Designing a minibinder against a type II toxin-antitoxin system RelE/ParE family toxin from Roseburia inulinivorans

Target sequence: MFKIIFYEDKNGKCELQRYLIELKRKADNGNKNARINLNKIVAYIDMLEEMGTRIGEPITKHLYGEIWELRPQGNRILYAYYENDTFILLHHFKKKTRKTPKRELEKAVNNLQDYRERMEK

Starting binder: SLRAIFRMVLELEEKYGEKVFRAALEAFVELLDKYTPEDEGAEFDVYVDMDGDEDNVRVEFRKRQ

Modelled complex:
């Protein structure tokens, strides 16, 4: 069993939470695809919480350095392990290509560094 | 619920080991892509087929009627 933290920037904003709130709003208003996507993303996070990276492909994949990727169809969530059995969900984007674009990886790396600098004081 | 189905996947790992677990995860991922609001209240049964081929394990989740 692991802990899941959603990364927040210095202003307290969390892009993944914002996206999930929007999906829930659409689903609650009757959008069936939004409900399916919301449930799918939540299930992937629950699998990570329960098993960590042991869950394996195709659900999760190591990308580069400390950065891993959850792979719910249509979406990607970049995350990293951080001490004490904790995973930090760093960056979300909608999948448009098979390979993860360099800019998305760089954003996750930058967010991880920002988290460390603010939380390790 | 999806949490209940995932619990069945975890129970299959404990009972049958890694190969059945991998098949169960694959089945669960496929289910997630098609799980609709109409399914949220439904109960599911799990079926494991290992007959005749240890390398060809199949797992299926079926909505209970």
């Amino acid at each position: 069993m692991f802990k899941i933290i959603f990364y927040e920037d210095k202003n307290g904003k969390c892009e993944l939470q914002r996206y999930l709130i929007e999906l829930k709003r659409k689903a609650d208003n009757g959008n069936k695809n939004a409900r399916i996507n919301l449930n799918k993303i939540v299930a992937y996070i629950d699998m990570l919480e329960e098993m960590g990276t042991r869950i394996g492909e195709p659900i999760t994949k190591h990308l580069y350095g400390e950065i891993w990727e959850l792979r719910p169809q249509g979406n990607r969530i970049l995350y990293a392990y951080y001490e004490n059995d904790t995973f930090i969900l760093l960056h979300h984007f909608k999948k448009k290509t098979r390979k993860t674009p360099k800019r998305e990886l760089e954003k996750a790396v930058n967010n991880l560094q920002d988290y460390r600098e603010r939380m390790e004081k | 619920s999806l949490r209940a189905i995932f619990r069945m996947v975890l129970e299959l790992e404990e009972k049958y080991g890694e190969k059945v677990f991998r098949a169960a995860l694959e089945a669960f991922v496929e289910l997630l892509d098609k799980y609709t609001p109409e399914d949220e209240g439904a109960e599911f049964d799990v079926y494991v087929d290992m007959d005749g081929d240890e390398d060809n394990v199949r797992v299926e989740f079926r909505k209970r009627q």

Every structure and every effect on binding described here is a computed prediction, not a measurement.

1. The first variant makes the edit E40W in the starting binder, our initial baseline. E40 sits in a binder loop and only grazes the target's R35 and N39. The edit is computed to be strongly unfavorable, and no reliable bound structure emerges. A large aromatic ring may be hard to accommodate here, though the glutamate's faint contacts do not explain so large an effect.

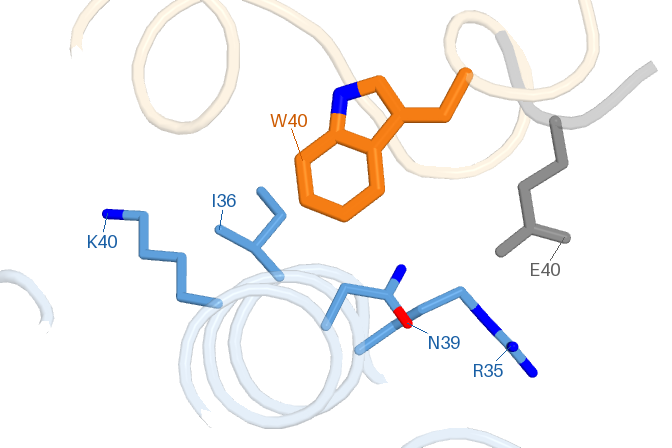
The E40W edit near target R35, I36, N39 and K40, with the old side chain in gray, the new one in orange and target residues in blue. Throughout, dashed lines are the polar contacts of just the one model drawn; a bond that most other predictions lack is treated as absent in the text.

2. R7A shortens an arginine in the binder's first helix that has no steady contact with the target. The computed effect is neutral, so the baseline stays. Alanine makes no lasting contact either, and it suits a helix well, so there is probably little to lose.

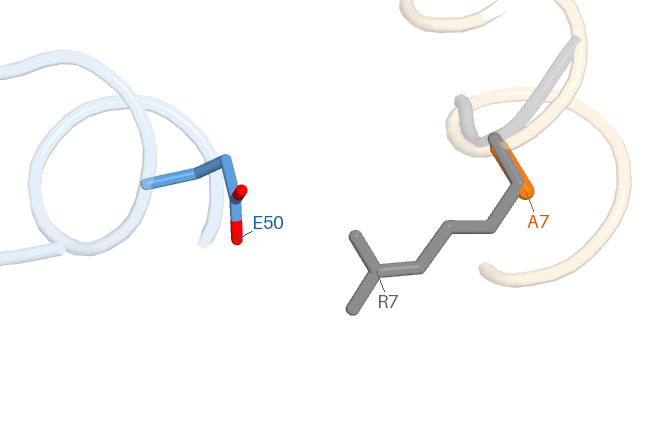
R7A, shown with target E50.

3. In the second helix, R22F replaces an arginine that hydrogen bonds to the backbone of target R54 and I55. This is computed to be highly unfavorable, with no dependable placement of the binder. Phenylalanine has no side-chain donors to offer backbone carbonyls, which suggests that these hydrogen bonds help hold the binder in position.

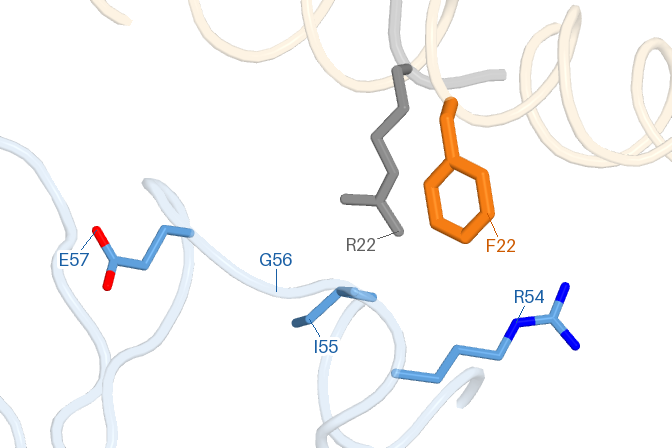
R22F beside target R54, I55, G56 and E57.

4. L10V trims a first-helix leucine that lies against the target's E50 and M51. The variant is computed to be about level with the baseline and is not kept. Valine only brushes E50, and binder D33 loses its contact with target Q73. Apparently the leucine's packing contributes little.

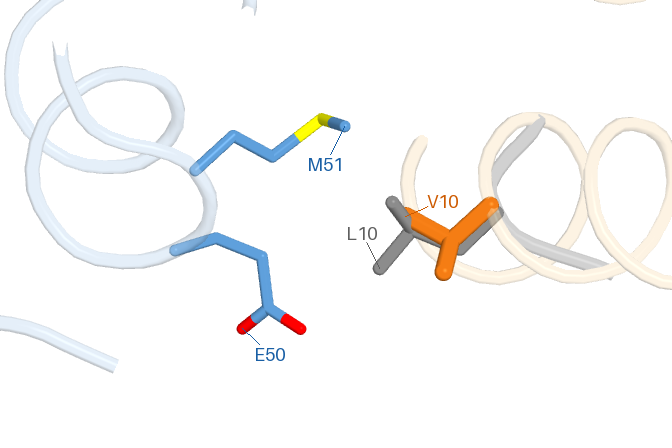
L10V with target E50 and M51.

5. R7H puts histidine in place of the same first-helix arginine, which has no consistent partner on the target. Again the computed result is essentially unchanged, and the arginine stays. Histidine finds no partner either. Together with alanine, it suggests that position 7 is tolerant in this baseline.

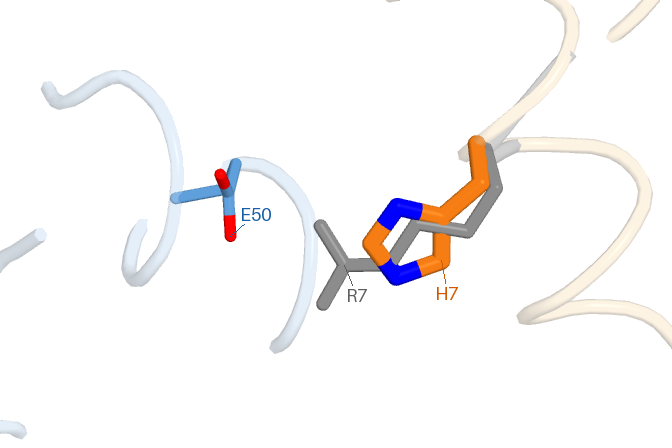
R7H, shown with target E50.

6. This variant combines E13L in the first helix with V29I in the second. E13 forms a salt bridge with target R54, while V29 rests on target I59. The pair is computed to be favorable and becomes the baseline. L13 only skims M51 and R54, but I29 reaches P58 as well as I59. Binder F28 also picks up target A43, while the binder's D33 loses target Q73 and its E38 loses a salt bridge to target K32. Isoleucine's extra carbon may fit the nonpolar loop surface better, but neither edit is tested alone, so the credit cannot be assigned.

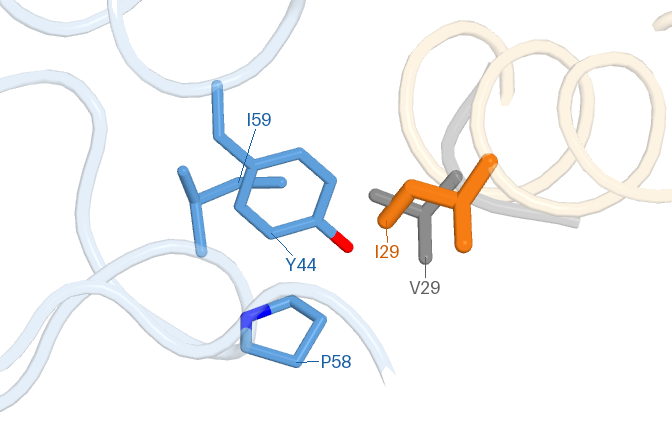
V29I against target Y44, P58 and I59.

7. L32V shortens a second-helix leucine that contacts K40, A43 and Y44 on a target helix. It is computed to make little difference and is set aside. Valine keeps K40 and A43 but gives up Y44. Elsewhere, binder E38 regains its salt bridge to target K32, and binder F28 loses A43. A smaller hydrophobic residue seems adequate here.

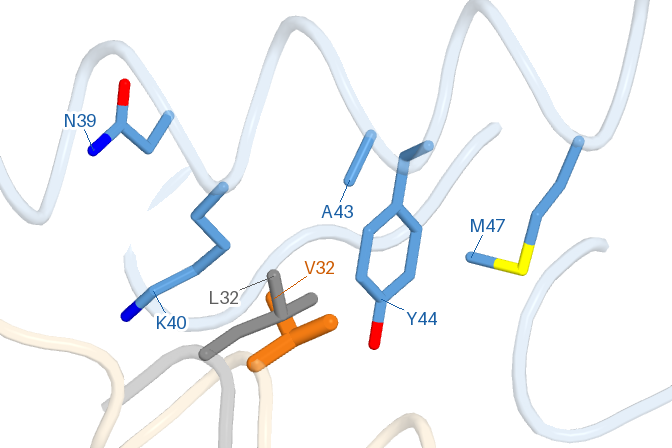
L32V among target N39, K40, A43, Y44 and M47.

8. R3E reverses a charge near the start of the first helix, where the arginine forms a salt bridge with target D46. The reversal is computed to be very unfavorable. Glutamate makes no steady contact with the target. Since D46 has the acidic E49 and E50 as neighbors, the edit probably turns attraction into repulsion.

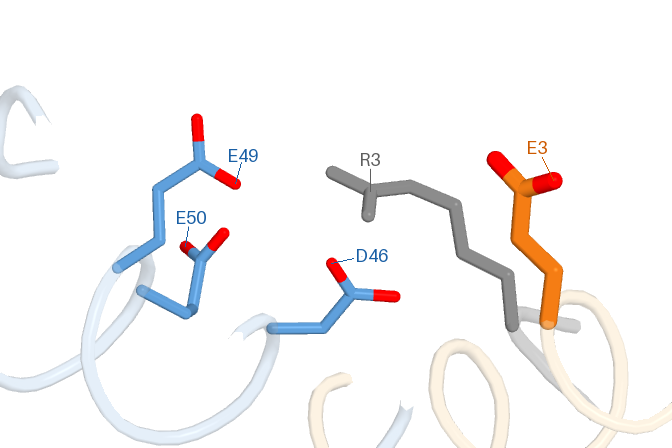
R3E facing target D46, E49 and E50.

9. L32Y and Y35I are made together. Binder L32 sits against target K40, A43 and Y44, and Y35, in the following loop, lightly touches target I36 and N39. The combination is computed to be strongly unfavorable and yields no trustworthy complex. Tyrosine may be too large for position 32, or the loop may need its original tyrosine at 35. This variant cannot separate the two.

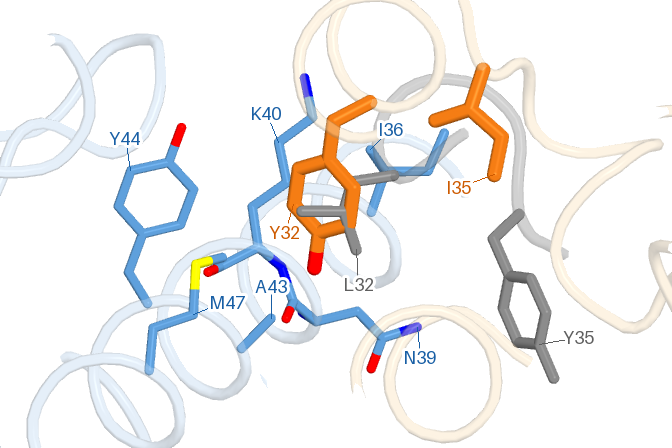
L32Y and Y35I with target I36, N39, K40, A43, Y44 and M47.

10. E38H changes a binder loop glutamate that has no stable target contact in the current baseline. The computation finds no appreciable change, so the edit is not carried forward. Histidine also stays clear of the target. Binder R7 gains a salt bridge to target E50 and binder Y35 a backbone hydrogen bond to target N39, while binder L32 loses Y44, but these shifts bring no net benefit.

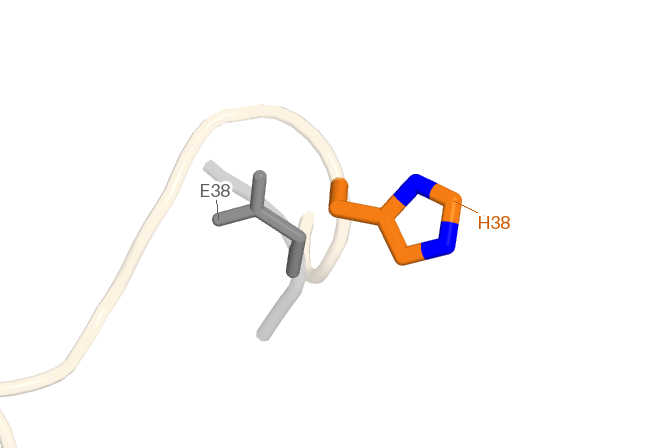
E38H, with no target residue close enough to be drawn.

11. L32I swaps the second-helix leucine, still touching target K40, A43 and Y44, for its isomer. This edit is computed to be favorable and joins the baseline. Isoleucine contacts N39, K40 and A43, trading Y44 for N39, and binder F28 loses A43. The R7 salt bridge and Y35 hydrogen bond appear too, but both also appeared with E38H without helping. The likelier explanation is shape: isoleucine branches near the backbone like valine, and its extra length may let it fit against N39.

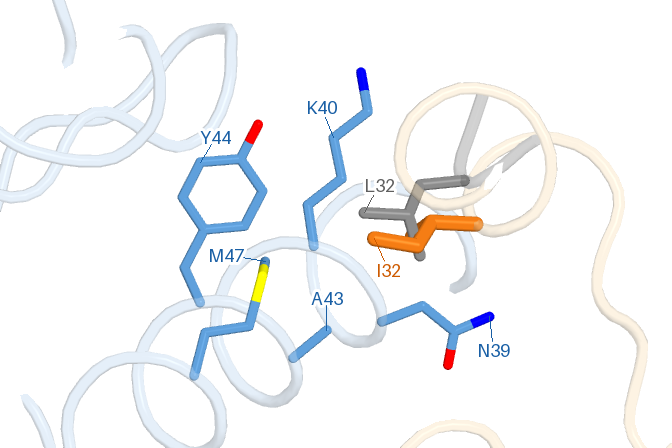
L32I among target N39, K40, A43, Y44 and M47.

12. I29R puts a long, charged side chain in place of the second-helix isoleucine resting on target I59. The computed outcome is heavily unfavorable, and the binder has no convincing bound position. A charge probably fits poorly against this nonpolar patch, and the nearby target R71 could add repulsion.

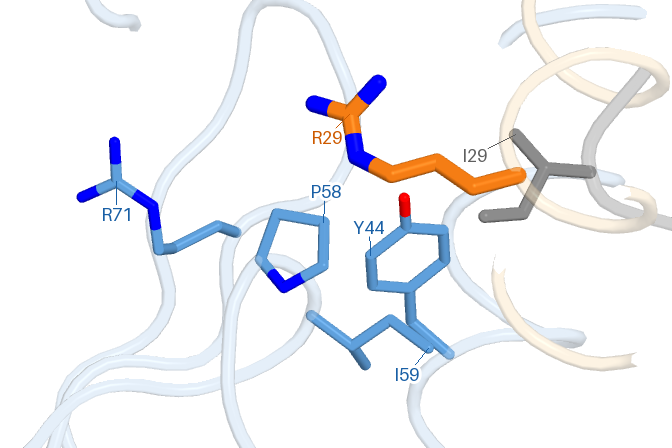
I29R near target Y44, P58, I59 and R71.

13. R3K in the first helix comes with L25M in the second. By now R3 lies against target D46 and forms salt bridges with D46, E49 and E50, while L25 touches target I55. Together the edits are computed to be very unfavorable. Lysine barely reaches D46, and methionine contacts M47 instead of I55. Binder F6 loses I55 and I32 loses N39, although I29 gains P58 and P37 gains target R35. Lysine keeps the charge but lacks the broad guanidinium group that can engage several carboxylates. That is a plausible cause, though L25M may share the blame.

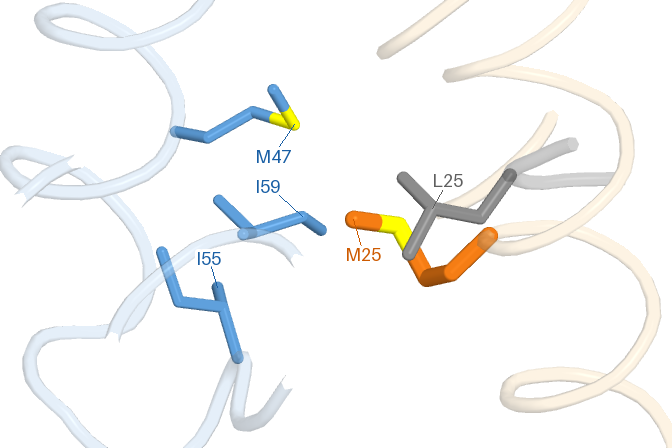
L25M with target M47, I55 and I59.

14. L10R introduces a positive charge where the first-helix leucine meets target E50 and M51. The substitution is computed to be favorable, giving a new baseline. Arginine forms a salt bridge with E50 while still lying against M51. Binder L25 also gains target I59, and binder P37 gains target R35. Since valine shed packing at little cost, the improvement probably comes from pairing a charge with the exposed glutamate.

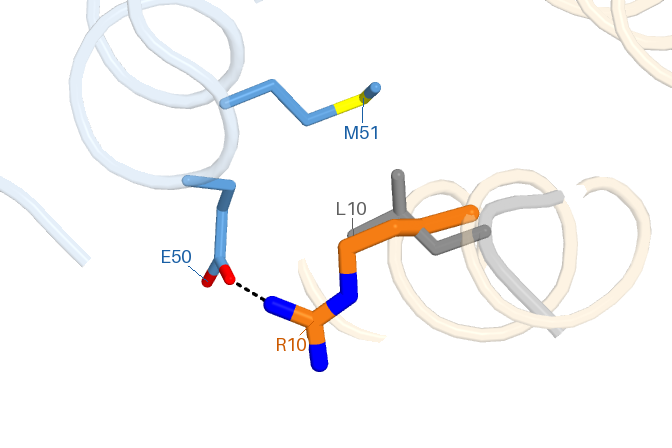
L10R with target E50 and M51.

15. This variant pairs R3H with F21L. R3 bridges the target's D46, E49 and E50, and F21, in the second helix, sits on target M51. The result is computed to be strongly unfavorable. Histidine only grazes D46, whereas leucine keeps the M51 contact. Binder R7 loses E50 and F6 loses I55, and new contacts from binder F6, E18 and F28 to target D46, R54 and A43, respectively, do not compensate. A short, mostly uncharged histidine is the more obvious suspect, but F21L is not tested separately.

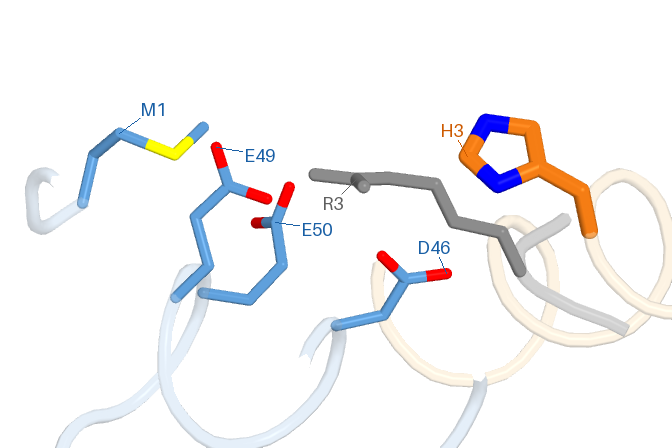
R3H near target M1, D46, E49 and E50.

16. R3W, made alone, replaces the arginine salt-bridged to target D46, E49 and E50 with a large aromatic residue. This too is computed to be highly unfavorable. Tryptophan lies against D46 and E50 but cannot form salt bridges. Binder R7 also loses E50 and L25 loses M47, despite added contacts from binder R10, I32 and E38. Surface contact seems a poor substitute for charge pairing at this acidic patch.

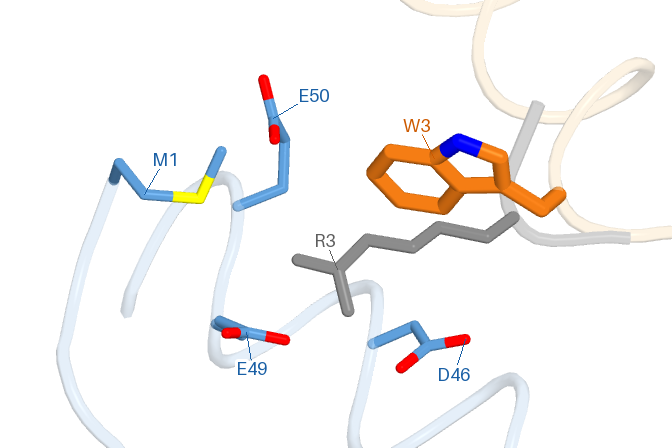
R3W near target M1, D46, E49 and E50.

17. I29W enlarges the second-helix residue that touches target I59 while keeping it hydrophobic. The change is computed to be severely unfavorable, leaving no reliable binding arrangement. Valine and isoleucine are accommodated here while arginine and tryptophan are not, so the site probably limits size, whatever the charge.

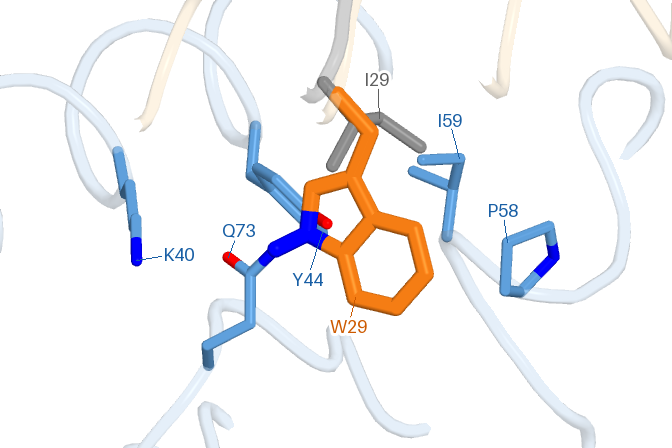
I29W among target K40, Y44, P58, I59 and Q73.

18. F6V and L13Y both alter the first helix. F6 nestles among target M47, E50, M51 and I55, while L13 only brushes M51. This pair is computed to be very unfavorable, and the baseline stands. Valine touches D46, M47 and E50 but misses M51 and I55, and tyrosine lies against R54. Binder R7 loses its packing against E50, while F28 gains A43. Removing the phenyl ring probably leaves a hydrophobic patch underfilled, although L13Y may also contribute.

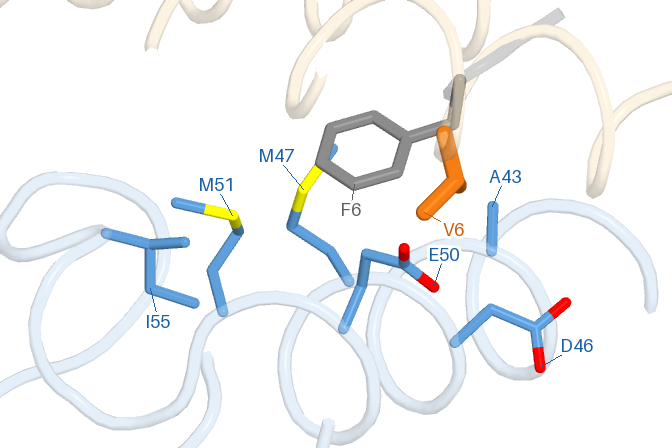
F6V with target A43, D46, M47, E50, M51 and I55.

The best design overall is variant 14, which carries L10R, E13L, V29I and L32I. It is computed to be far more favorable than the starting binder, and its interface is predicted with confidence.

Final binder: SLRAIFRMVRELLEKYGEKVFRAALEAFIELIDKYTPEDEGAEFDVYVDMDGDEDNVRVEFRKRQ

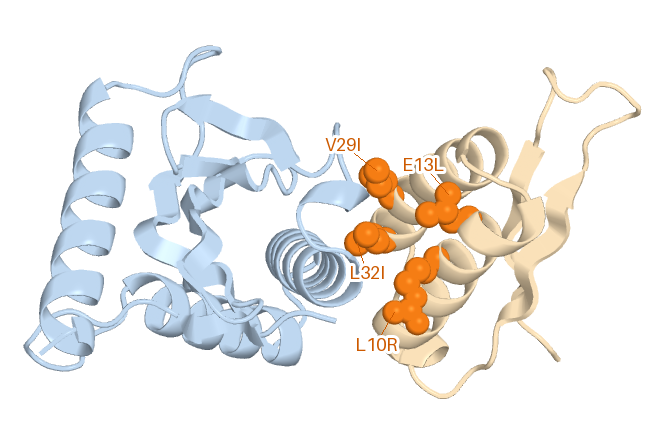
The final complex, with the target in pale blue, the binder in pale orange and the side chains that differ from the start as orange spheres.

For this target, the predictions favor arginines facing the acidic D46, E49 and E50. Binder R3 is the clearest case, since every variant that replaces it fares much worse, including the one with lysine. R10 adds a useful salt bridge to E50. R7 also reaches E50 in the final model, though it was replaceable early on. Binder R22 appears to anchor the second helix through hydrogen bonds to the backbone of target R54, I55 and E57.

Beside these charges, the predictions favor well-fitted nonpolar side chains. Binder F6, F21, L25 and F28 together cover target M47, M51, I55 and I59, although none was edited alone. Position 29 suits a compact hydrophobic residue against I59, and isoleucine does best of the residues tried at position 32, against N39, K40 and A43. Binder L2, D33, Y35 and P37 complete the modeled interface around target R35, N39 and K40, and the starting salt bridge from position 13 appears dispensable.

The predictions argue against replacing R3, removing the hydrogen bond donors at 22, and placing arginine or tryptophan at 29 or tryptophan at 40. Shrinking F6 and enlarging position 32 also look risky, though that evidence comes only from paired edits.